Substitutions in an antibody Fv against an HTH-like domain-containing protein

The target was an HTH-like domain-containing protein from Bacteroidota.

Target sequence: MYNNAPPKKLVVMIHLFGIQYSEEVRKAGLKEVVAAAGLSHHLQAELNKGVNLGEYVIVRDPWKSRS

Starting Fv, with heavy and light chains each numbered sequentially: VH: QVQLPESGPRLVKPSETLSLTCSVSGESSLSDPYVWTWIRQHPGKGLEWIGNIFPNGDTNYSPSLKTRLTISIDTSKNQFYLRLNSATAADTAVYYCARASPLEDDDEDDQYHVVVWGQGTTVTVSS VL: DIVMTQSPLSLPVTPGEPASISCRSSQSVLDGFGFNMLDWYLQKPGQSPQLLIYLASNRVSGVPDRFSGSGSGTYFTLKISRVEAEDVGVYYCMQHLKAPDTFGQGTKVEIK

The two are predicted to dock like this:
Amino acid sequence: MYNNAPPKKLVVMIHLFGIQYSEEVRKAGLKEVVAAAGLSHHLQAELNKGVNLGEYVIVRDPWKSRS
Amino acid sequence: QVQLPESGPRLVKPSETLSLTCSVSGESSLSDPYVWTWIRQHPGKGLEWIGNIFPNGDTNYSPSLKTRLTISIDTSKNQFYLRLNSATAADTAVYYCARASPLEDDDEDDQYHVVVWGQGTTVTVSS
Amino acid sequence: DIVMTQSPLSLPVTPGEPASISCRSSQSVLDGFGFNMLDWYLQKPGQSPQLLIYLASNRVSGVPDRFSGSGSGTYFTLKISRVEAEDVGVYYCMQHLKAPDTFGQGTKVEIK
């Protein structure tokens, strides 16, 4: 996911990760995931937004979005 | 503009609970997805981070205070709270509530910074 | 905890002269994407702290260009090229990579 994001769009990558892996993040915990990614602990707030959105949206197929 | 007035008793007796309220007003709401923060400053000393609370209710606490500390949020009242049990003279300080958020003037920076500070309220722990 | 150590703790300056404050962290404050989670605050007398420099080197809008920040990883510097009377106060560095957020001890800048 990070490899396909534009530069300086870290929050978009965090949101997409949270959407796509929402159940895994809930099981592991927001703090633990953010720490494992080497991110500031404040970015738990952004990961939580992605996890919540995962109840309503899915991440597009990267193959289609690269056209 | 965002305002973060702190309120609560200014004098607390030793062993009692120090309780403060931060009321969020102006252009911001506790339902906004920011990080709501307590910081204190001891007399003649520097700043000490106490802890924060996220909109979902998750918290991070200073390890030195964790066993006595509760931070909570009430989005319907647009308030967040500090409770510090078993107060001692070492808890005498100016207490600030604050908002950690991205900067409004830098849309290329996604990181959070402590940008908005309350005016501070002095709490004295004394008999 | 990441310990932040500032030097000097007291910095008397003559107006118009430069000032330099250092901040060292006990661990790197670089995040996984190469950003330094290191901010500088100024607390003017009688006021709440205010953010001055973020991510080591970026000035907050409205901060004069006589202020500059530099450094990476574990060692950081705040410089004032020509100190003015309005620059007096206590300067703090702060890391926010890992909880607890931690501040340096503060550097009191005053006119001598």

Every structure and binding outcome here was computed, and none was measured.

In simulations of the complex, the variant with light M37I and light D101E bound about as favorably as the starting design, which remained the parent. Light Asp101, in CDR-L3, had hydrogen-bonded to target His41; the longer glutamate kept that bond, packed against His41 and also bonded to target His42. In CDR-L1, isoleucine only grazed target Ser40, where methionine had packed. A gain at one site may have offset a loss at the other.

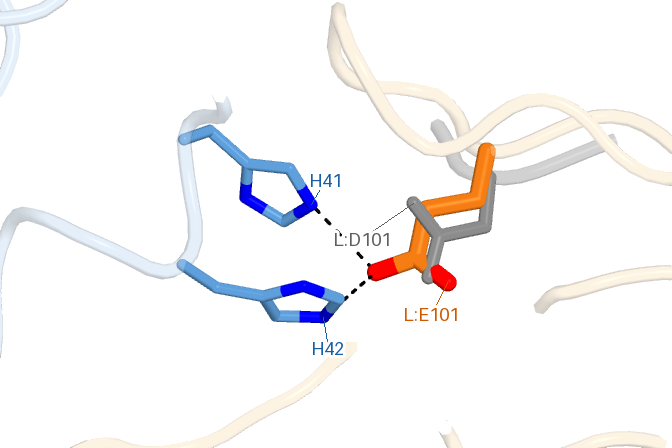
Light D101E beside target His41 and His42, with the old side chain gray, the new one orange and target residues blue. Here and below, any dashes link polar atoms that lie close in one sampled model; the text counts only contacts that most of the models share.

With heavy D110N in place, the parent was predicted to be matched as a binder, and it was kept. Heavy Asp110, in CDR-H3, had hydrogen-bonded to the backbone of target Leu10 and Val11. Asparagine, similar in size but uncharged, lost those bonds while still resting against Val11, which suggested that they contributed little net binding.

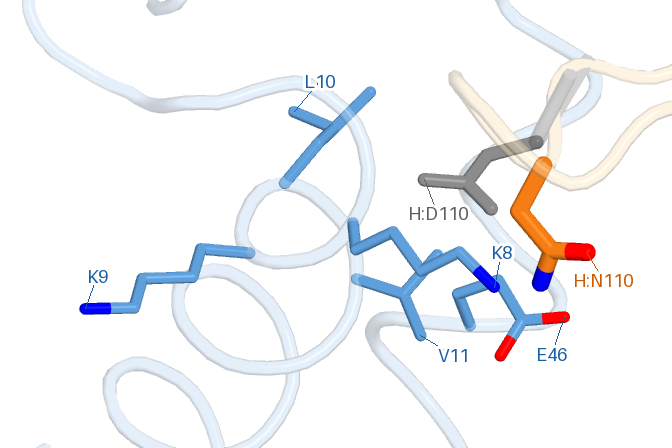
Heavy D110N with target Lys8, Lys9, Leu10, Val11 and Glu46.

The light G32S variant gave a predicted affinity gain and became the parent. Glycine at this CDR-L1 position had made a backbone-to-backbone hydrogen bond with target Gly38. Serine preserved it and added side-chain bonds to the backbone of target Ala37 and Gly38. A small hydroxyl probably suited this spot, where a helix gives way to a loop and backbone groups can lack partners. Elsewhere, heavy Asn52 gained a bond to target His41.

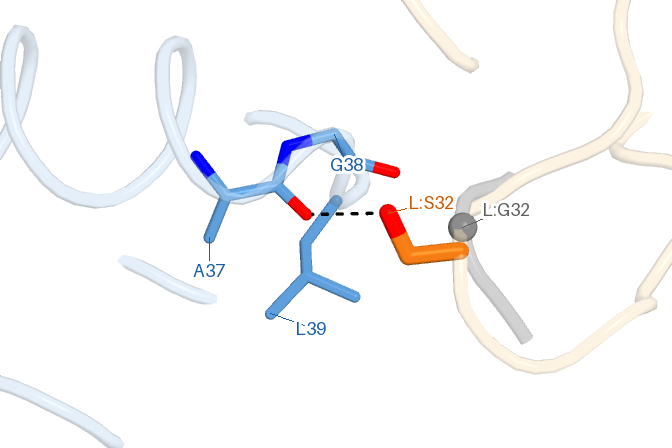
Light G32S with target Ala37, Gly38 and Leu39.

The model output for heavy V35M with heavy F54Y was greatly impaired binding, so the parent stayed. Methionine in CDR-H1 packed against target His42, as valine had. In CDR-H2, phenylalanine had covered target His42, Gln44 and Ala45; tyrosine gave up the His42 packing and bonded to the backbone of target His41, while heavy Asn52 and Asn60 lost their bonds to that histidine. Either larger side chain may have crowded this helix.

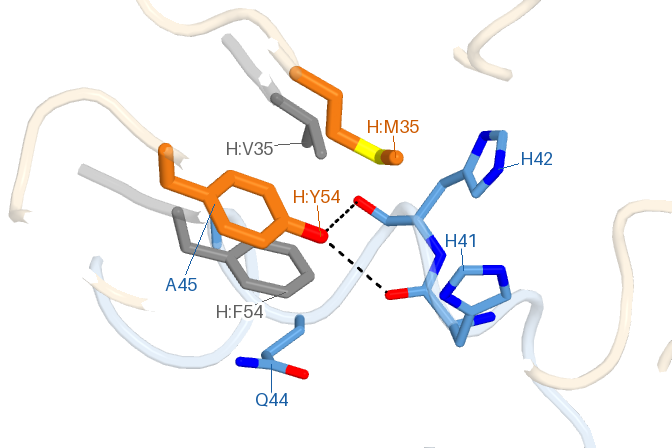
Heavy F54Y and V35M with target His41, His42, Gln44 and Ala45.

As for heavy D110A and Q111R with light S32F and F33L, the binder ended up far worse in predicted binding and was dropped. In the parent, light Ser32 and heavy Asp110 had bonded to the target backbone, light Phe33 had lain against target Leu10, Met13 and Leu39, and heavy Gln111 had made only glancing contact. The variant could not be placed reliably, so its contacts were unknown. Loss of the serine hydroxyl or the Phe33 ring was a plausible cause.

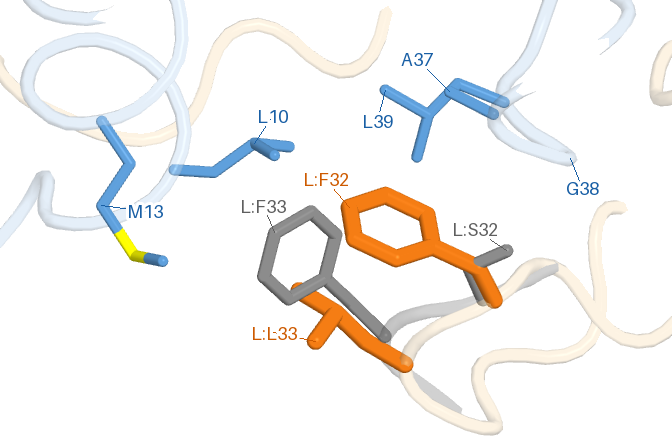
Light S32F and F33L laid onto the parent's pose, with target Leu10, Met13, Ala37, Gly38 and Leu39.

In simulations, the heavy N52T variant bound about as favorably as the parent and was not carried forward. Asparagine in CDR-H2 had hydrogen-bonded to target His41, whereas threonine made no lasting contact. That bond therefore seemed dispensable, although renewed packing of light Met37 against target Ser40 may have compensated.

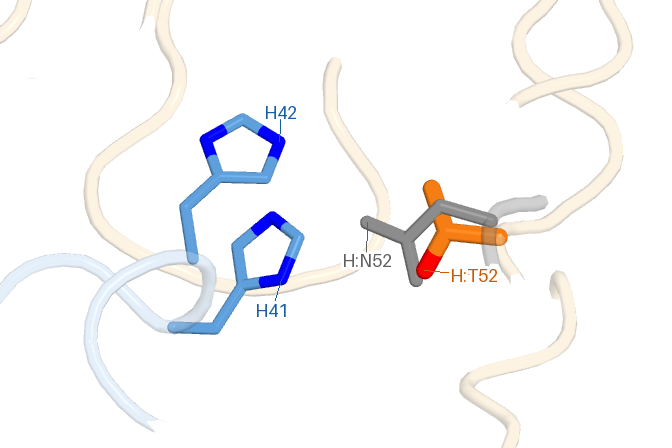
Heavy N52T with target His41 and His42.

With heavy D110K and light D101L in place, the parent was predicted to be much the better binder, and it was retained. Heavy Asp110 had bonded to the backbone of target Leu10 and Val11, and light Asp101 to target His41. No dependable structure of the new complex emerged. Lysine may have been repelled near target Lys8 and Lys9, and a leucine side chain cannot hydrogen-bond to histidine, but the effects could not be separated.

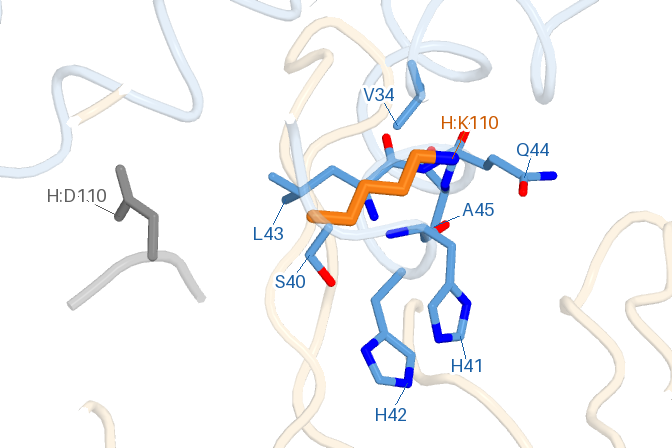
Heavy D110K laid onto the parent's pose, with target Val34 and Ser40 through Ala45.

The variant with heavy N56R, D58E, T59R and A100G showed a large predicted affinity loss and was discarded. In CDR-H2, Arg56 lost the asparagine's packing against target Asn48, Arg59 lost a backbone bond to target Lys31, and position 58 stayed marginal. Glycine in CDR-H3 gave up the alanine's contact with target His42, and heavy Val35 also left that histidine. Weaker packing there, or added positive charge near Lys31, may have outweighed new contacts made by light Phe33.

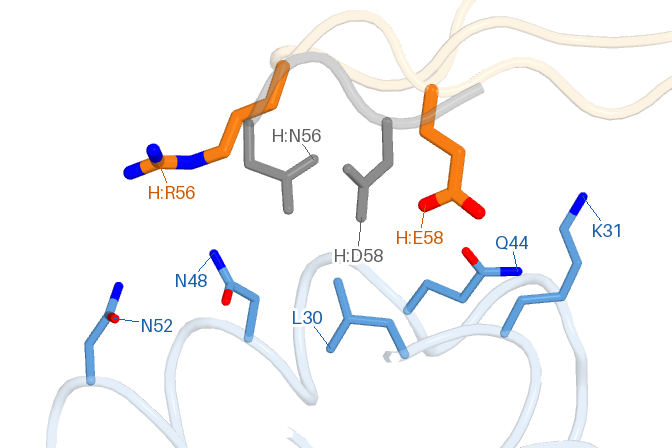
Heavy N56R and D58E with target Leu30, Lys31, Gln44, Asn48 and Asn52.

For light D31G with light F33Y, the model indicated severely impaired binding, and the parent stood. Light position 31 made little contact before or after. Tyrosine still met target Leu10 and Leu39 and bonded to the backbone of target Ser40, but lost the phenylalanine's packing against target Met13. Neighboring light Ser32 also lost its side-chain bond to target Gly38. The hydroxyl may have displaced the ring from a hydrophobic patch, or glycine may have loosened CDR-L1.

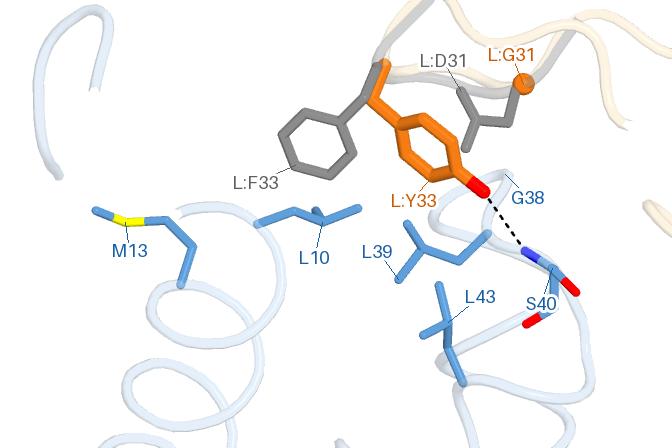
Light F33Y and D31G with target Leu10, Met13, Gly38, Leu39, Ser40 and Leu43.

As for heavy P33S with light A99V, the variant ended up binding better in the predictions and became the parent. Proline in CDR-H1 had packed against target Lys49, and serine hydrogen-bonded to it instead. In CDR-L3, valine kept the alanine's contact with target His41 using a larger nonpolar side chain. Either change could have supplied the gain, which came even though heavy Asn60 lost its bonds to target Lys31 and His41.

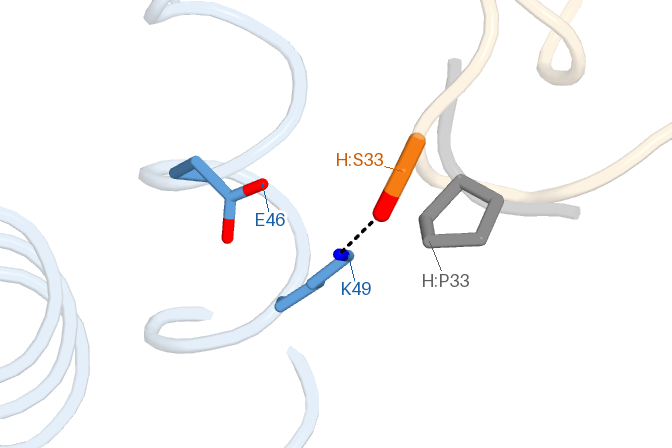
Heavy P33S with target Glu46 and Lys49.

In the simulated complex, the light H96P variant bound about as well as the parent, which was kept. Histidine in CDR-L3 had packed against target His42 and bonded through its own backbone to target Ser40. Proline lost the packing but kept the bond, suggesting that the main chain mattered more here than the histidine ring.

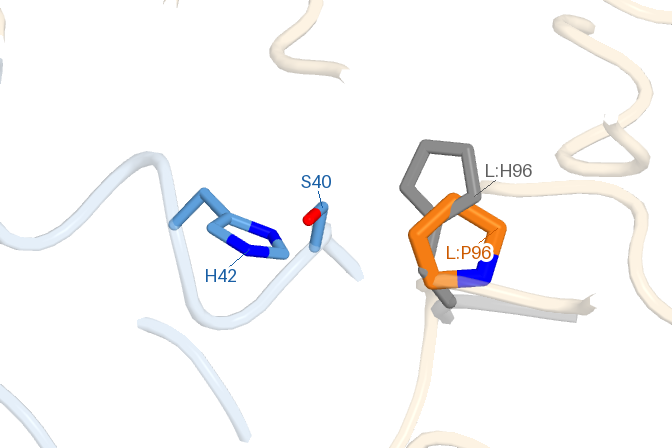
Light H96P with target Ser40 and His42.

With heavy S31D, E108D and D110S and light S32G in place, the parent was expected to be roughly equaled as a binder, and it stayed. Heavy Asp110 had by now formed a salt bridge with target Lys8; serine exchanged it for a bond to the backbone of target Pro7 and still met target Val11. Heavy Asp108 packed against Pro7, which glutamate had only brushed, and heavy position 31 remained out of steady contact. The new Pro7 contacts may have balanced the loss of the light Ser32 hydroxyl's bond to target Ala37.

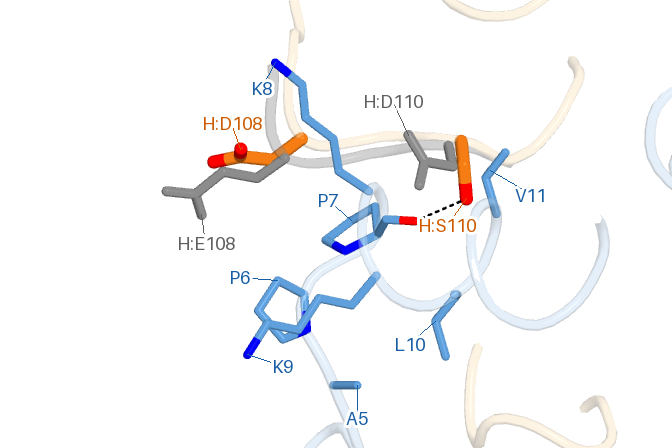
Heavy D110S and E108D with target Ala5 through Val11.

The variant with heavy F54M and Y112L gave a predicted affinity loss and was set aside. Heavy Tyr112, in CDR-H3, had packed against target His42, Leu43, Ala45 and Glu46 and hydrogen-bonded to Glu46; leucine made no stable contact. Heavy Met54 kept target Gln44 and Ala45 but lost His42, and the binder shifted on the target. The aromatic rings probably helped seat it against this helix, though neither was changed alone.

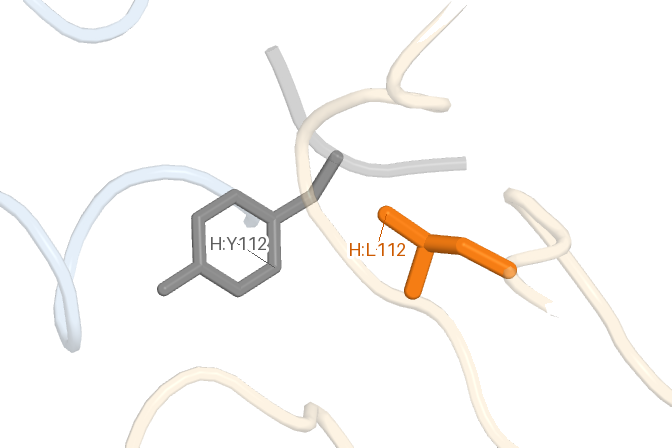
Heavy Y112L, with the parent laid onto the variant's pose.

The model output for heavy L30P, E108D and D110G with light H96P was improved binding, and this variant became the parent. The contacts did not explain the gain. Heavy Gly110 lost the aspartate's salt bridge to target Lys8 and most of its contact with target Val11, heavy position 108 stayed peripheral, and heavy position 30 had no steady contact either way. Light Pro96, previously neutral alone, again kept the bond to target Ser40. Glycine and proline alter backbone preferences, so loop shape may have contributed.

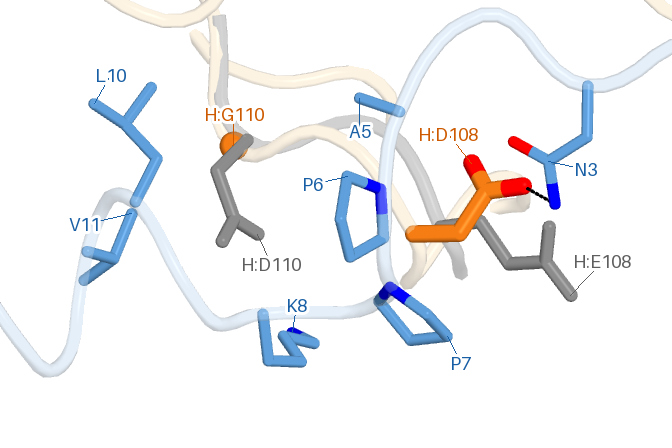
Heavy D110G and E108D with target Asn3, Ala5 through Lys8, Leu10 and Val11.

As for heavy D108L and Q111T with light D31N and S57T, predicted binding ended up worse, and none was kept. Heavy Gln111 had packed against target Leu10 and heavy Asp108 had skimmed target Pro7 and Lys8, but neither replacement held a contact. Light Asn31 gained packing against target Leu39 as light Phe33 lost it, while light position 57 in CDR-L2 stayed uninvolved. Poorer coverage of these target leucines was a possible cause.

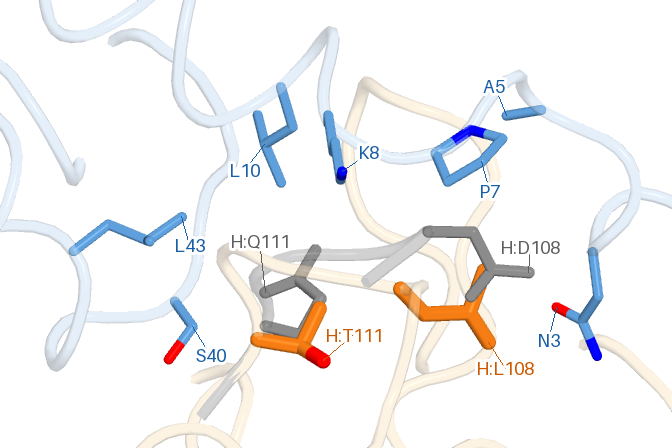
Heavy D108L and Q111T with target Asn3, Ala5, Pro7, Lys8, Leu10, Ser40 and Leu43.

In simulations, the variant with light G34D and P96A bound about as favorably as the parent and did not replace it. Light position 34 made no lasting contact as glycine or aspartate. Light Ala96 made the same backbone bond to target Ser40 as proline and histidine had, supporting the inference that this position tolerated different side chains.

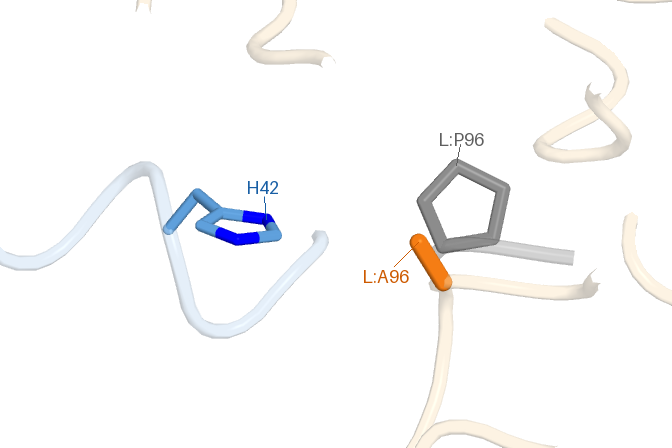
Light P96A with target His42.

With light L97V in place, the parent was predicted to be matched in binding, and it was retained. Leucine in CDR-L3 had packed against target Leu39, which the shorter valine scarcely reached. That contact apparently mattered little, or was offset by new packing of heavy Asn60 against target His41.

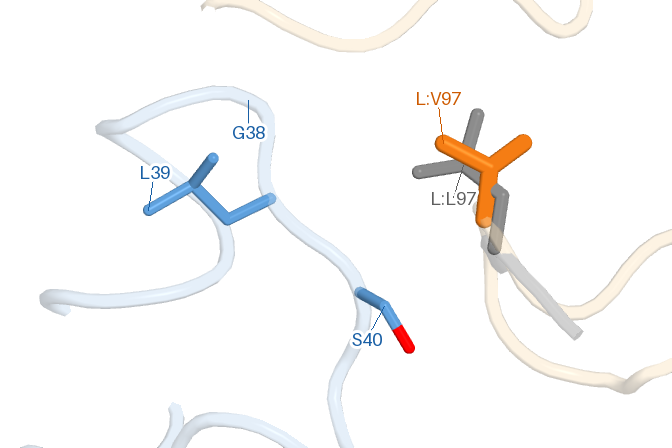
Light L97V with target Gly38, Leu39 and Ser40.

The best design overall carried heavy L30P, P33S, E108D and D110G with light G32S, H96P and A99V. It was predicted to bind far better than the start, with a confidently modeled interface.

Final sequence: VH: QVQLPESGPRLVKPSETLSLTCSVSGESSPSDSYVWTWIRQHPGKGLEWIGNIFPNGDTNYSPSLKTRLTISIDTSKNQFYLRLNSATAADTAVYYCARASPLEDDDDDGQYHVVVWGQGTTVTVSS VL: DIVMTQSPLSLPVTPGEPASISCRSSQSVLDSFGFNMLDWYLQKPGQSPQLLIYLASNRVSGVPDRFSGSGSGTYFTLKISRVEAEDVGVYYCMQPLKVPDTFGQGTKVEIK

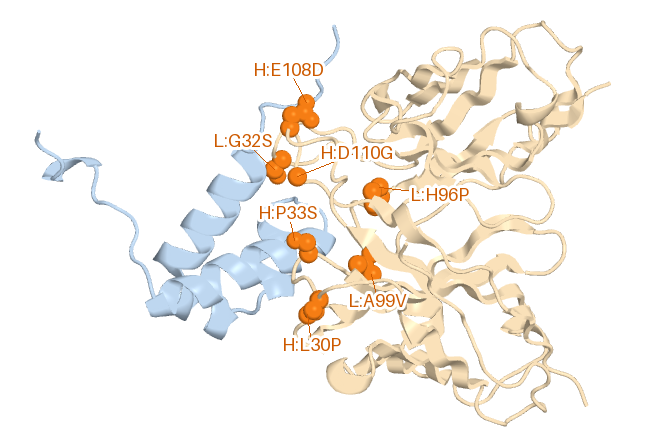
The whole final complex, with the target pale blue, the binder pale orange and side chains that differ from the start as orange spheres.

The predictions favored aromatic coverage of two target surfaces. Heavy Phe54 and Tyr112, alongside heavy Val35, lay against the target helix from His42 to Glu46. Light Phe33 covered target Leu10, Met13 and Leu39, with light Phe35 and heavy Gln111 also meeting Leu10. Around these patches, the predictions favored compact polar side chains: most clearly light Ser32 at the backbone of target Ala37 and Gly38, and less certainly heavy Ser33 at target Lys49, which arrived together with light Val99 at target His41. That histidine accepted either aspartate or glutamate at light position 101.

The predictions were more permissive at light position 96, which bonded through its backbone, and at heavy position 110, which accommodated aspartate, asparagine, serine or glycine. They disfavored variants that replaced heavy Phe54, heavy Tyr112, heavy Gln111 or light Phe33, put bulk at light position 32, removed the acid at light position 101, or brought positive charge near the target's lysines. Each of those cautions came from combined substitutions, so none was established for a single residue.